Interviewer: How does a small protein grip a surface of strands where charged side chains lie among aromatic ones? That is the problem posed by this glyoxalase/bleomycin resistance protein/dioxygenase superfamily protein from Paenisporosarcina sp. OV554.

The target is: MVAKKKLNNQSDFQLTNNIAIGVTNYENALKFYETILGMKNVQTMENETKFSISSTTFFIENNSANQVFFEFAVEDFKSAKKLLVENGCVITKEYKDTSVIIADPYGLRFHLFEVKKN

The starting binder, 81 residues long, is: MPRTEEEAEELIERALREYYARVWGDRDVDVEVLEIAARRENGILQIIWADAEVEMSNGRIQYRRFTFRNNRLVGAQRLYV

This is the structural model for those sequences.
Amino acid sequence: MVAKKKLNNQSDFQLTNNIAIGVTNYENALKFYETILGMKNVQTMENETKFSISSTTFFIENNSANQVFFEFAVEDFKSAKKLLVENGCVITKEYKDTSVIIADPYGLRFHLFEVKKN
Amino acid sequence: MPRTEEEAEELIERALREYYARVWGDRDVDVEVLEIAARRENGILQIIWADAEVEMSNGRIQYRRFTFRNNRLVGAQRLYV
């Protein structure tokens, strides 16, 4: 009998090339990222600035805490959220039905959001 | 310059489409304006903010408050539950 192992590919976590950084001193942070780290300012707004460097996009956000967030996209948000929580992750913020902030047990923080299957 | 609520909504949609194209690289968003805060000054609606639900081309939904000054988009903030 051939043992069929079904790969757990139904809820693939896709890392985006976007990183969000919440900062408590917005104007000084913008100067740092642009003039010291050399990121290219794409668009500055009152509470959010888009920078790019190489193939990575950074969103610097005016916020109450300094925190870094990666982004993972999934096709089945409910299942992914349940799996993450069952494996030690904590939901630290909810924005809308298909977007949350996750803190994993090892120090990674990320947005989790739903995308449609292609 | 908008004089009616319909014209204000059209301005908001145009600004949001430009924002998503420029900031998110997405020219195929579906914008639904949910609420508008505006003040009428000399017959012109001066938009203060608008809340919108935006579905991106990959199906991601963003729910944000967009801030305007002099009828130009100047801010975008995530909305909490």
């Amino acid at each position: 009998m051939v043992a069929k192992k079904k790969l757990n590919n139904q809820s693939d976590f896709q890392l985006t090339n976007n990183i969000a950084i919440g900062v408590t001193n917005y104007e000084n942070a913008l100067k740092f990222y642009e003039t010291i780290l050399g990121m290219k300012n794409v668009q500055t707004m009152e509470n959010e600035t888009k920078f790019s460097i190489s193939s990575t996009t950074f969103f610097i956000e005016n916020n109450s805490a300094n925190q870094v967030f990666f982004e993972f996209a999934v096709e089945d948000f409910k299942s992914a959220k349940k799996l993450l929580v069952e494996n030690g992750c904590v939901i630290t913020k909810e924005y809308k039905d298909t977007s949350v902030i996750i803190a994993d047990p090892y120090g990674l923080r990320f947005h989790l959001f739903e995308v449609k299957k292609n | 310059m908008p004089r009616t609520e319909e014209e204000a909504e059209e301005l908001i949609e145009r600004a949001l489409r430009e924002y998503y194209a420029r900031v998110w690289g997405d020219r195929d968003v579906d914008v639904e304006v949910l609420e508008i805060a505006a003040r009428r000054e000399n017959g012109i609606l001066q938009i203060i903010w608008a809340d919108a639900e935006v579905e991106m081309s990959n199906g991601r939904i963003q729910y944000r408050r967009f801030t305007f000054r002099n009828n130009r988009l100047v801010g975008a903030q995530r909305l909490y539950v």

Designer: The binder meets it with a helix, several strands and loops. All structures and changes in binding here are computed, with no measurement to confirm them. Each round makes substitutions in the parent, the best binder so far.

Interviewer: We begin with tyrosine in place of Gly59 and tryptophan in place of Gly75. These strand glycines graze the target, the first at Glu114 to Lys116, the second at Met45 and Glu46.

Designer: The variant ranks lower, and no reliable pose emerges. There may be too little room for rings, though either substitution could be responsible.

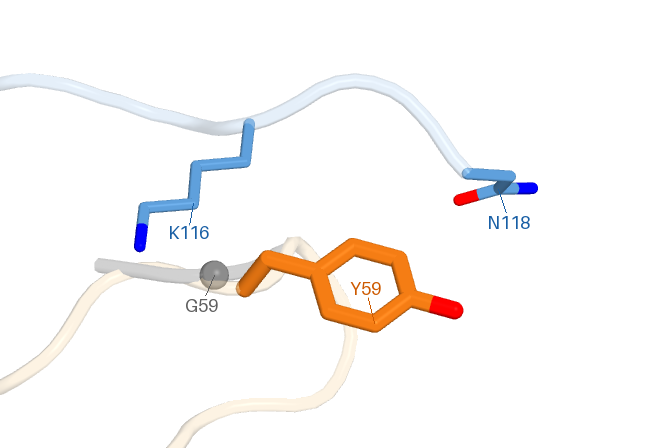
Tyrosine in place of Gly59 near the target's Lys116 and Asn118, with old side chains gray, new ones orange and target residues blue. These views use one predicted model apiece and draw its polar contacts as dashes; the discussion ignores those that don't recur across predictions.

Interviewer: What about glutamine in place of Tyr63 and arginine in place of Tyr80? Tyr63 rests against the target's Lys96, and loop residue Tyr80 against its Lys93 and Tyr95.

Designer: Predicted binding is improved, making this the parent. Gln63 lies against the target's Tyr95, Arg80 finds no lasting partner, and the binder's Glu53 gains a salt bridge to the target's Lys96. The benefit may come from that rearrangement, but the substitutions cannot be separated.

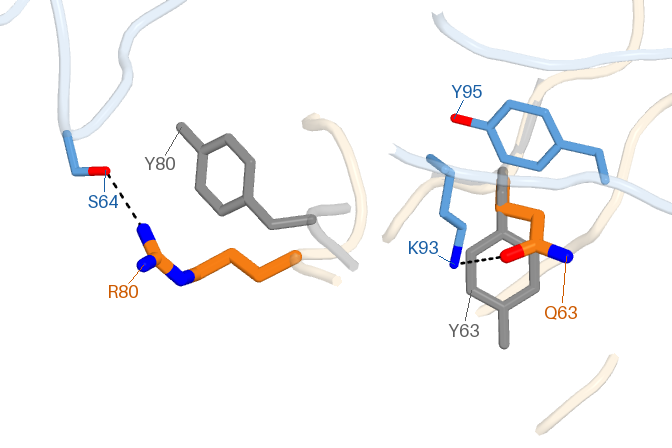
Glutamine in place of Tyr63 and arginine in place of Tyr80 near the target's Lys93 and Tyr95, with the old binder overlaid on the new pose.

Interviewer: Now asparagine in place of Ala76 and phenylalanine in place of Arg78. Ala76 shares a backbone hydrogen bond with the target's Glu46. Arg78 pairs with the target's Glu61, touches Phe69 and hydrogen-bonds to His111.

Designer: That ranks far lower, with no trustworthy pose. Phenylalanine cannot make arginine's polar bonds, but the asparagine could equally be disturbing the strand pairing.

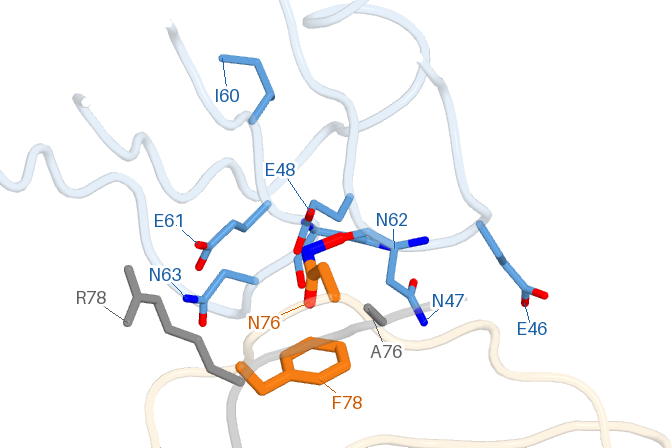
Asparagine in place of Ala76 and phenylalanine in place of Arg78, near the target's Glu46, Asn47 and Glu61.

Interviewer: And glutamate in place of Arg64, with isoleucine in place of Val81? Arg64 forms a salt bridge with the target's Glu48, while the terminal Val81 touches its Lys93.

Designer: Predicted binding is greatly reduced, and the pose is uncertain. Setting an acid opposite an acid is the likelier cause, although isoleucine's part is unknown.

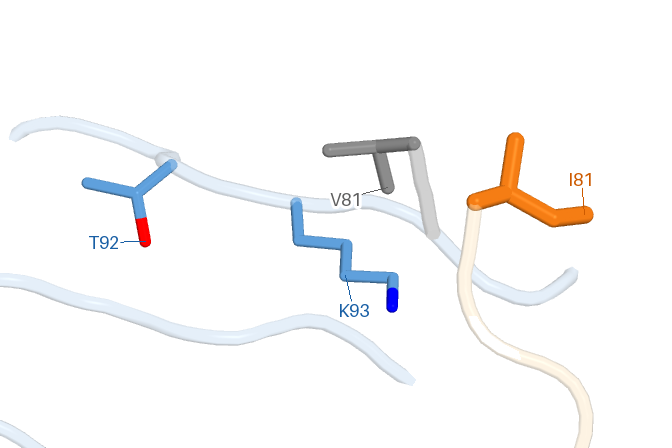
Isoleucine in place of Val81, beside the target's Thr92 and Lys93.

Interviewer: Take methionine in place of Glu55 and glycine in place of Gln77. These strand residues make a salt bridge to the target's Lys116 and a hydrogen bond to its Asn47, respectively.

Designer: The pair ranks much lower. Met55 still touches the target's Lys116 but has no charge, and Gly77 loses hold of its Asn47. Glycine may also loosen the strand.

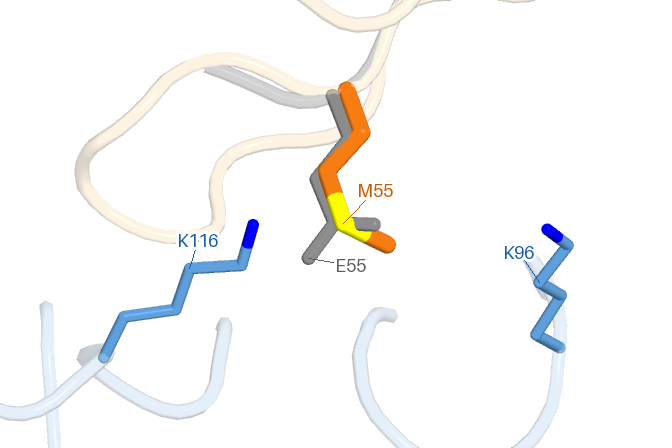
Methionine in place of Glu55, with the target's Lys96 and Lys116.

Interviewer: What comes of lysine in place of Arg64 and phenylalanine in place of Arg80? The first pairs with the target's Glu48, and the second has no stable contact.

Designer: Predicted binding is greatly improved, and both carry forward. Lys64 keeps the salt bridge, Phe80 settles against the target's Lys93, and the binder's Val81 reaches the target's Phe69. A ring plausibly suits lysine's hydrocarbon stem better than another positive charge does, though neither substitution can claim the gain alone.

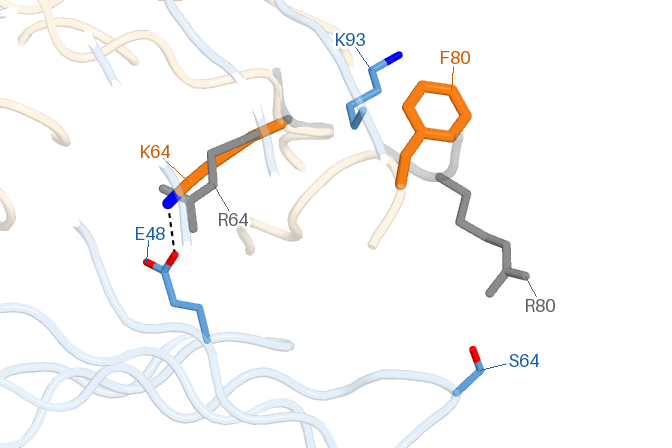
Lysine in place of Arg64 and phenylalanine in place of Arg80, with the target's Glu48 and Lys93.

Interviewer: Next is lysine in place of Tyr19, with proline in place of Phe80. From the helix, Tyr19 leans on the target's Met45 and hydrogen-bonds to its Glu48. Phe80 covers the target's Lys93.

Designer: This ranks far below the parent. Lys19 stays against the target's Met45 and forms a salt bridge with its Glu48, but Pro80 only brushes its Lys93. The new charge pair apparently cannot make up for removing the rings.

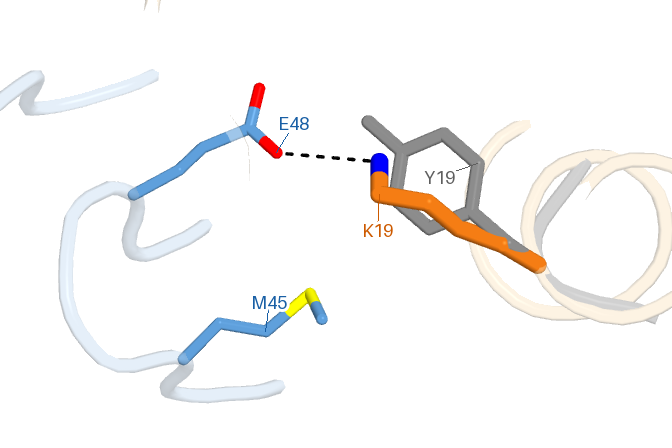
Lysine in place of Tyr19, beside the target's Met45 and Glu48.

Interviewer: How about isoleucine in place of Glu53 and glutamine in place of Glu55? The acids pair with the target's Lys96 and Lys116, respectively.

Designer: Predicted binding is essentially unchanged, so the parent stays. Each new side chain still touches its lysine, and the binder's Glu32 picks up a salt bridge to the target's Lys96. The original charge pairs seem dispensable, perhaps helped by that compensation.

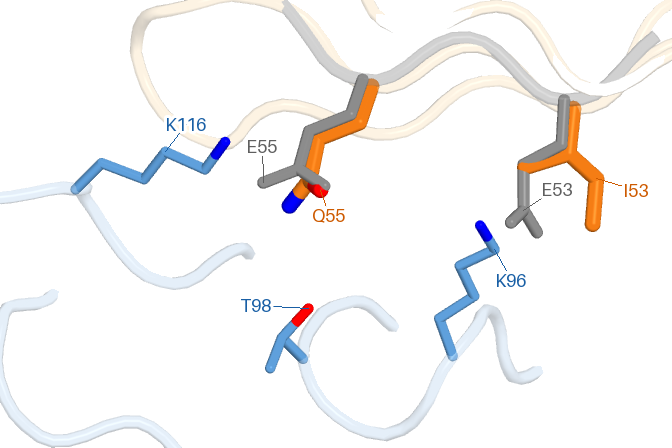
Isoleucine in place of Glu53 and glutamine in place of Glu55, near the target's Lys96 and Lys116.

Interviewer: Consider alanine in place of Gly75, alone. The glycine makes only slight contact with the target's Met45 and Glu46.

Designer: It ranks lower. Ala75 gains little contact, and the binder's Ala76 loses its backbone hydrogen bond to the target's Glu46, although Gln77 gains a bond to the target's Asn47. Even a methyl group seems to disturb the strand pairing, which fits the earlier tryptophan result.

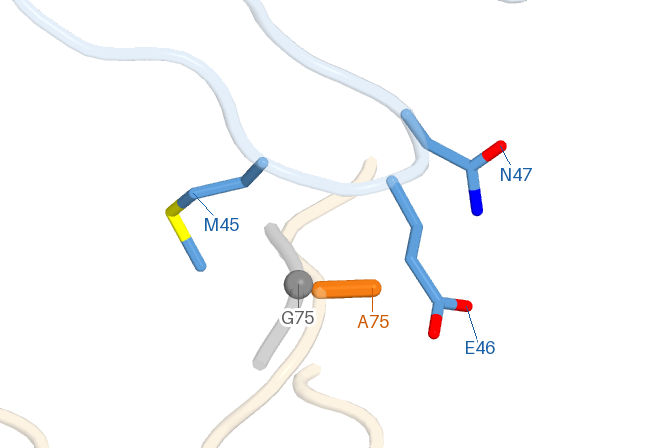
Alanine in place of Gly75, alongside the target's Met45, Glu46 and Asn47.

Interviewer: Then arginine in place of Asn58 and methionine in place of Arg60. Both originals touch the target's Phe113. Asn58, in a loop, bonds backbone to backbone with the target's Lys116, and Arg60, on a strand, pairs with its Glu71.

Designer: The ranking is about the same. Arg58 preserves the backbone bond, and Met60 lies across the target's Glu71, His111 and Phe113. Packing may compensate for the missing salt bridge.

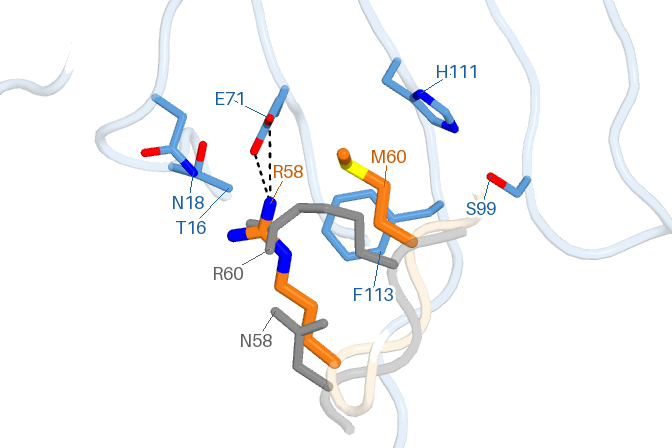
Arginine in place of Asn58 and methionine in place of Arg60, near the target's Glu71, His111 and Phe113.

Interviewer: And alanine in place of Gly59, with leucine in place of Arg60? Gly59 skims the target's Phe113, Glu114 and Lys116, while Arg60 engages its Glu71 and Phe113.

Designer: Predicted binding is reduced. Leu60 reaches the same partners as methionine, but Ala59 presses on the target's Lys116, whose backbone bond with the binder's Asn58 disappears. That casts suspicion on the alanine without clearing the leucine.

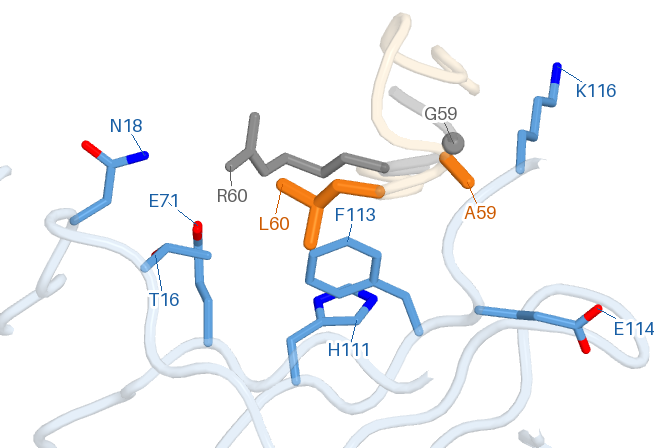
Alanine in place of Gly59 and leucine in place of Arg60, near the target's Glu71, Phe113 and Lys116.

Interviewer: What of leucine in place of Arg78 and threonine in place of Val81? Arg78 has a salt bridge to the target's Glu61, and Val81 sits against its Asn63 and Phe69.

Designer: Predicted binding holds roughly level. Leu78 touches the target's Glu61 and bonds to it through the backbone, as Thr81 does with the target's Lys93. The binder's Phe80 shifts toward the target's Glu61 and Asn63. This end seems able to rearrange without the salt bridge.

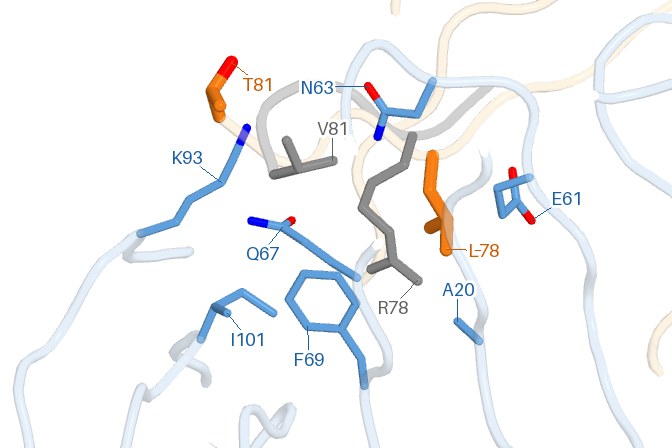
Leucine in place of Arg78 and threonine in place of Val81, near the target's Glu61, Phe69 and Lys93.

Interviewer: Now serine in place of Gln63, a strand residue resting on the target's Tyr95.

Designer: This ranks higher and becomes the parent. Ser63 keeps that contact and adds a hydrogen bond to it. The binder's Glu53 trades its salt bridge with the target's Lys96 for contact with Tyr95, and the binder's Arg60 bonds to the target's His111. A short polar side chain probably lets the surfaces fit more closely.

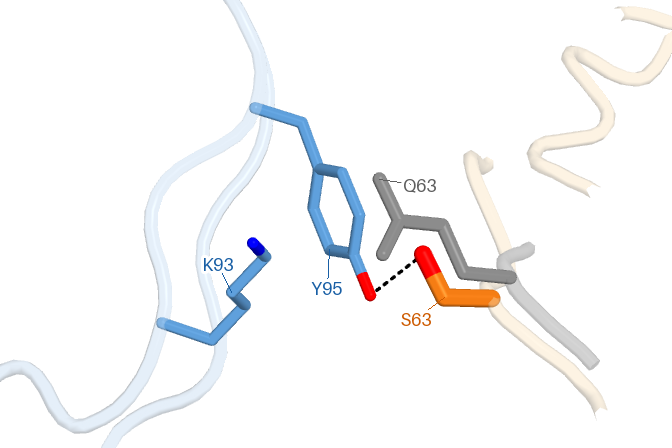
Serine in place of Gln63, with the target's Lys93 and Tyr95.

Interviewer: What about phenylalanine in place of Tyr19, which touches the target's Met45 and hydrogen-bonds to its Glu48?

Designer: Predicted binding is sharply reduced. The ring still meets the target's Met45, but the bond to its Glu48 is gone, as is the one from the binder's Ser63 to the target's Tyr95. Only a hydroxyl has been removed, so it likely helps position the whole binder.

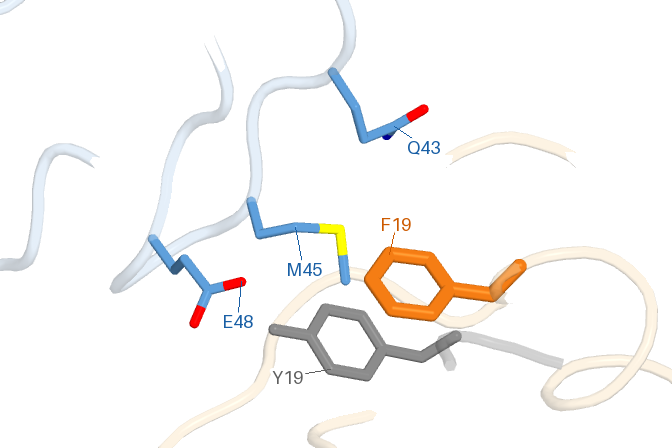
Phenylalanine in place of Tyr19, near the target's Gln43, Met45 and Glu48.

Interviewer: Suppose phenylalanine in place of Tyr19 comes with aspartate in place of Arg60, which contacts the target's Glu71, His111 and Phe113.

Designer: It ranks far lower and yields no dependable pose. The target's Glu71 may repel aspartate, but the phenylalanine is costly enough alone that we cannot tell.

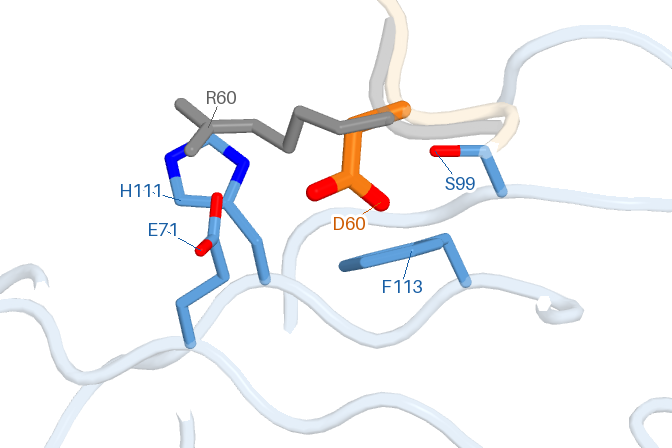
Aspartate in place of Arg60 near the target's Glu71, His111 and Phe113, with the variant overlaid on the parent's pose.

Interviewer: Next, arginine in place of Glu18 and tyrosine in place of Arg60. Glu18, on the helix, has no consistent target contact, and Arg60 has those same partners.

Designer: Predicted binding is about unchanged. Arg18 finds no partner either. Tyr60 hydrogen-bonds to the target's Glu71 and His111 and lies against its Phe113, suggesting that a polar ring can do arginine's job.

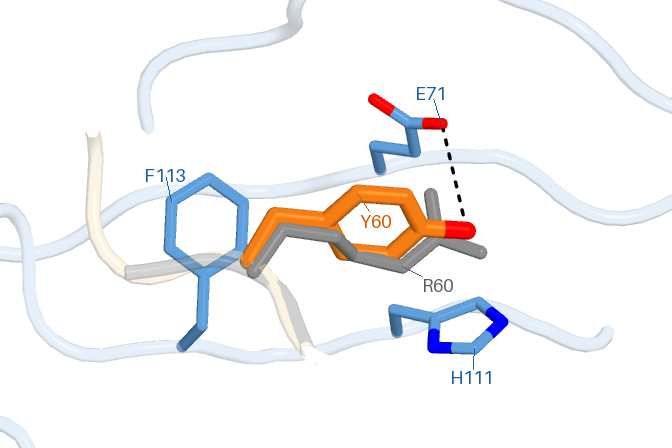
Tyrosine in place of Arg60, with the target's Glu71, His111 and Phe113.

Interviewer: And tyrosine in place of Arg60 together with proline in place of Ala21, another helix residue without a regular target contact?

Designer: That ranks much lower. Tyr60 keeps its packing but loses the bond to the target's His111, and the binder's Ser63 loses its bond to the target's Tyr95. Since tyrosine is tolerated in the previous round, I suspect proline distorts the helix.

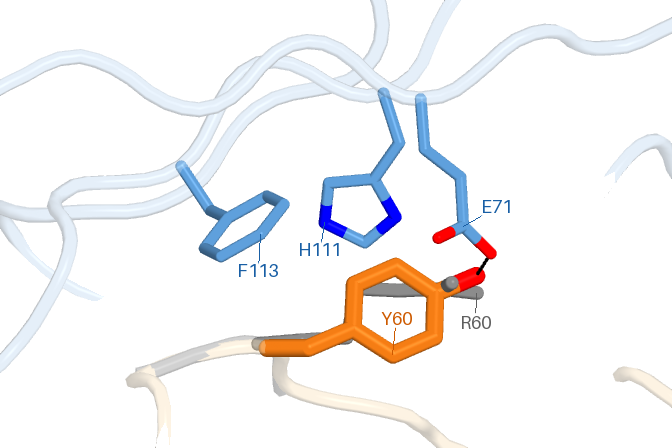
Tyrosine in place of Arg60 in the Pro21 variant, beside the target's Glu71, His111 and Phe113.

Interviewer: What happens with proline in place of Ser57 and valine in place of Ile61? Ser57, in a loop, grazes the target's Lys116. Ile61, on a strand, contacts its Tyr95, Lys96 and Ser99.

Designer: Predicted binding is reduced. Pro57 remains peripheral, Val61 no longer reaches the target's Lys96, and the binder's Arg60 lets go of the target's His111. Either the shorter side chain or a stiffer loop could explain it.

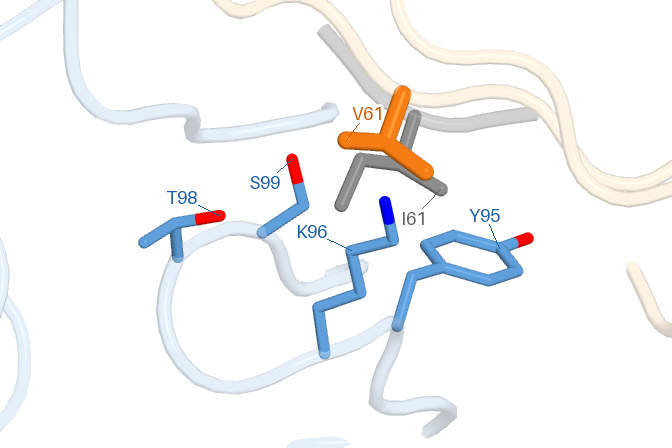
Valine in place of Ile61, near the target's Tyr95, Lys96 and Ser99.

Interviewer: Which design comes out best overall?

Designer: The parent with serine in place of Tyr63, lysine in place of Arg64 and phenylalanine in place of Tyr80. It ranks far above the start, with a confidently predicted interface.

Its sequence is: MPRTEEEAEELIERALREYYARVWGDRDVDVEVLEIAARRENGILQIIWADAEVEMSNGRIQSKRFTFRNNRLVGAQRLFV

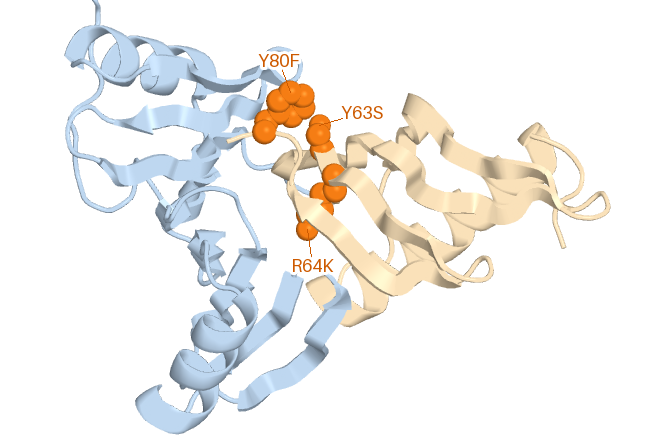
The final complex, with the target pale blue, the binder pale orange and side chains that differ from the start as orange spheres.

Interviewer: So what does this target want from a binder?

Designer: The predictions favor Tyr19 with its hydroxyl and a positive residue at binder position 64, both addressing the target's Glu48. They favor a small polar residue at 63 against the target's Tyr95 and, less certainly, isoleucine at 61 and a ring at 80 against its Lys93. Binder position 60 accepts arginine, methionine or tyrosine across the target's Glu71, His111 and Phe113.

They also favor glycine at binder position 75, and probably 59, preserving the neighboring backbone bonds to the target's Glu46 and Lys116. The binder's salt bridges from 53, 55 and 78 look negotiable. On the evidence of paired substitutions, avoid acids facing the target's glutamates, glycine at 77, and proline in the helix or at 80.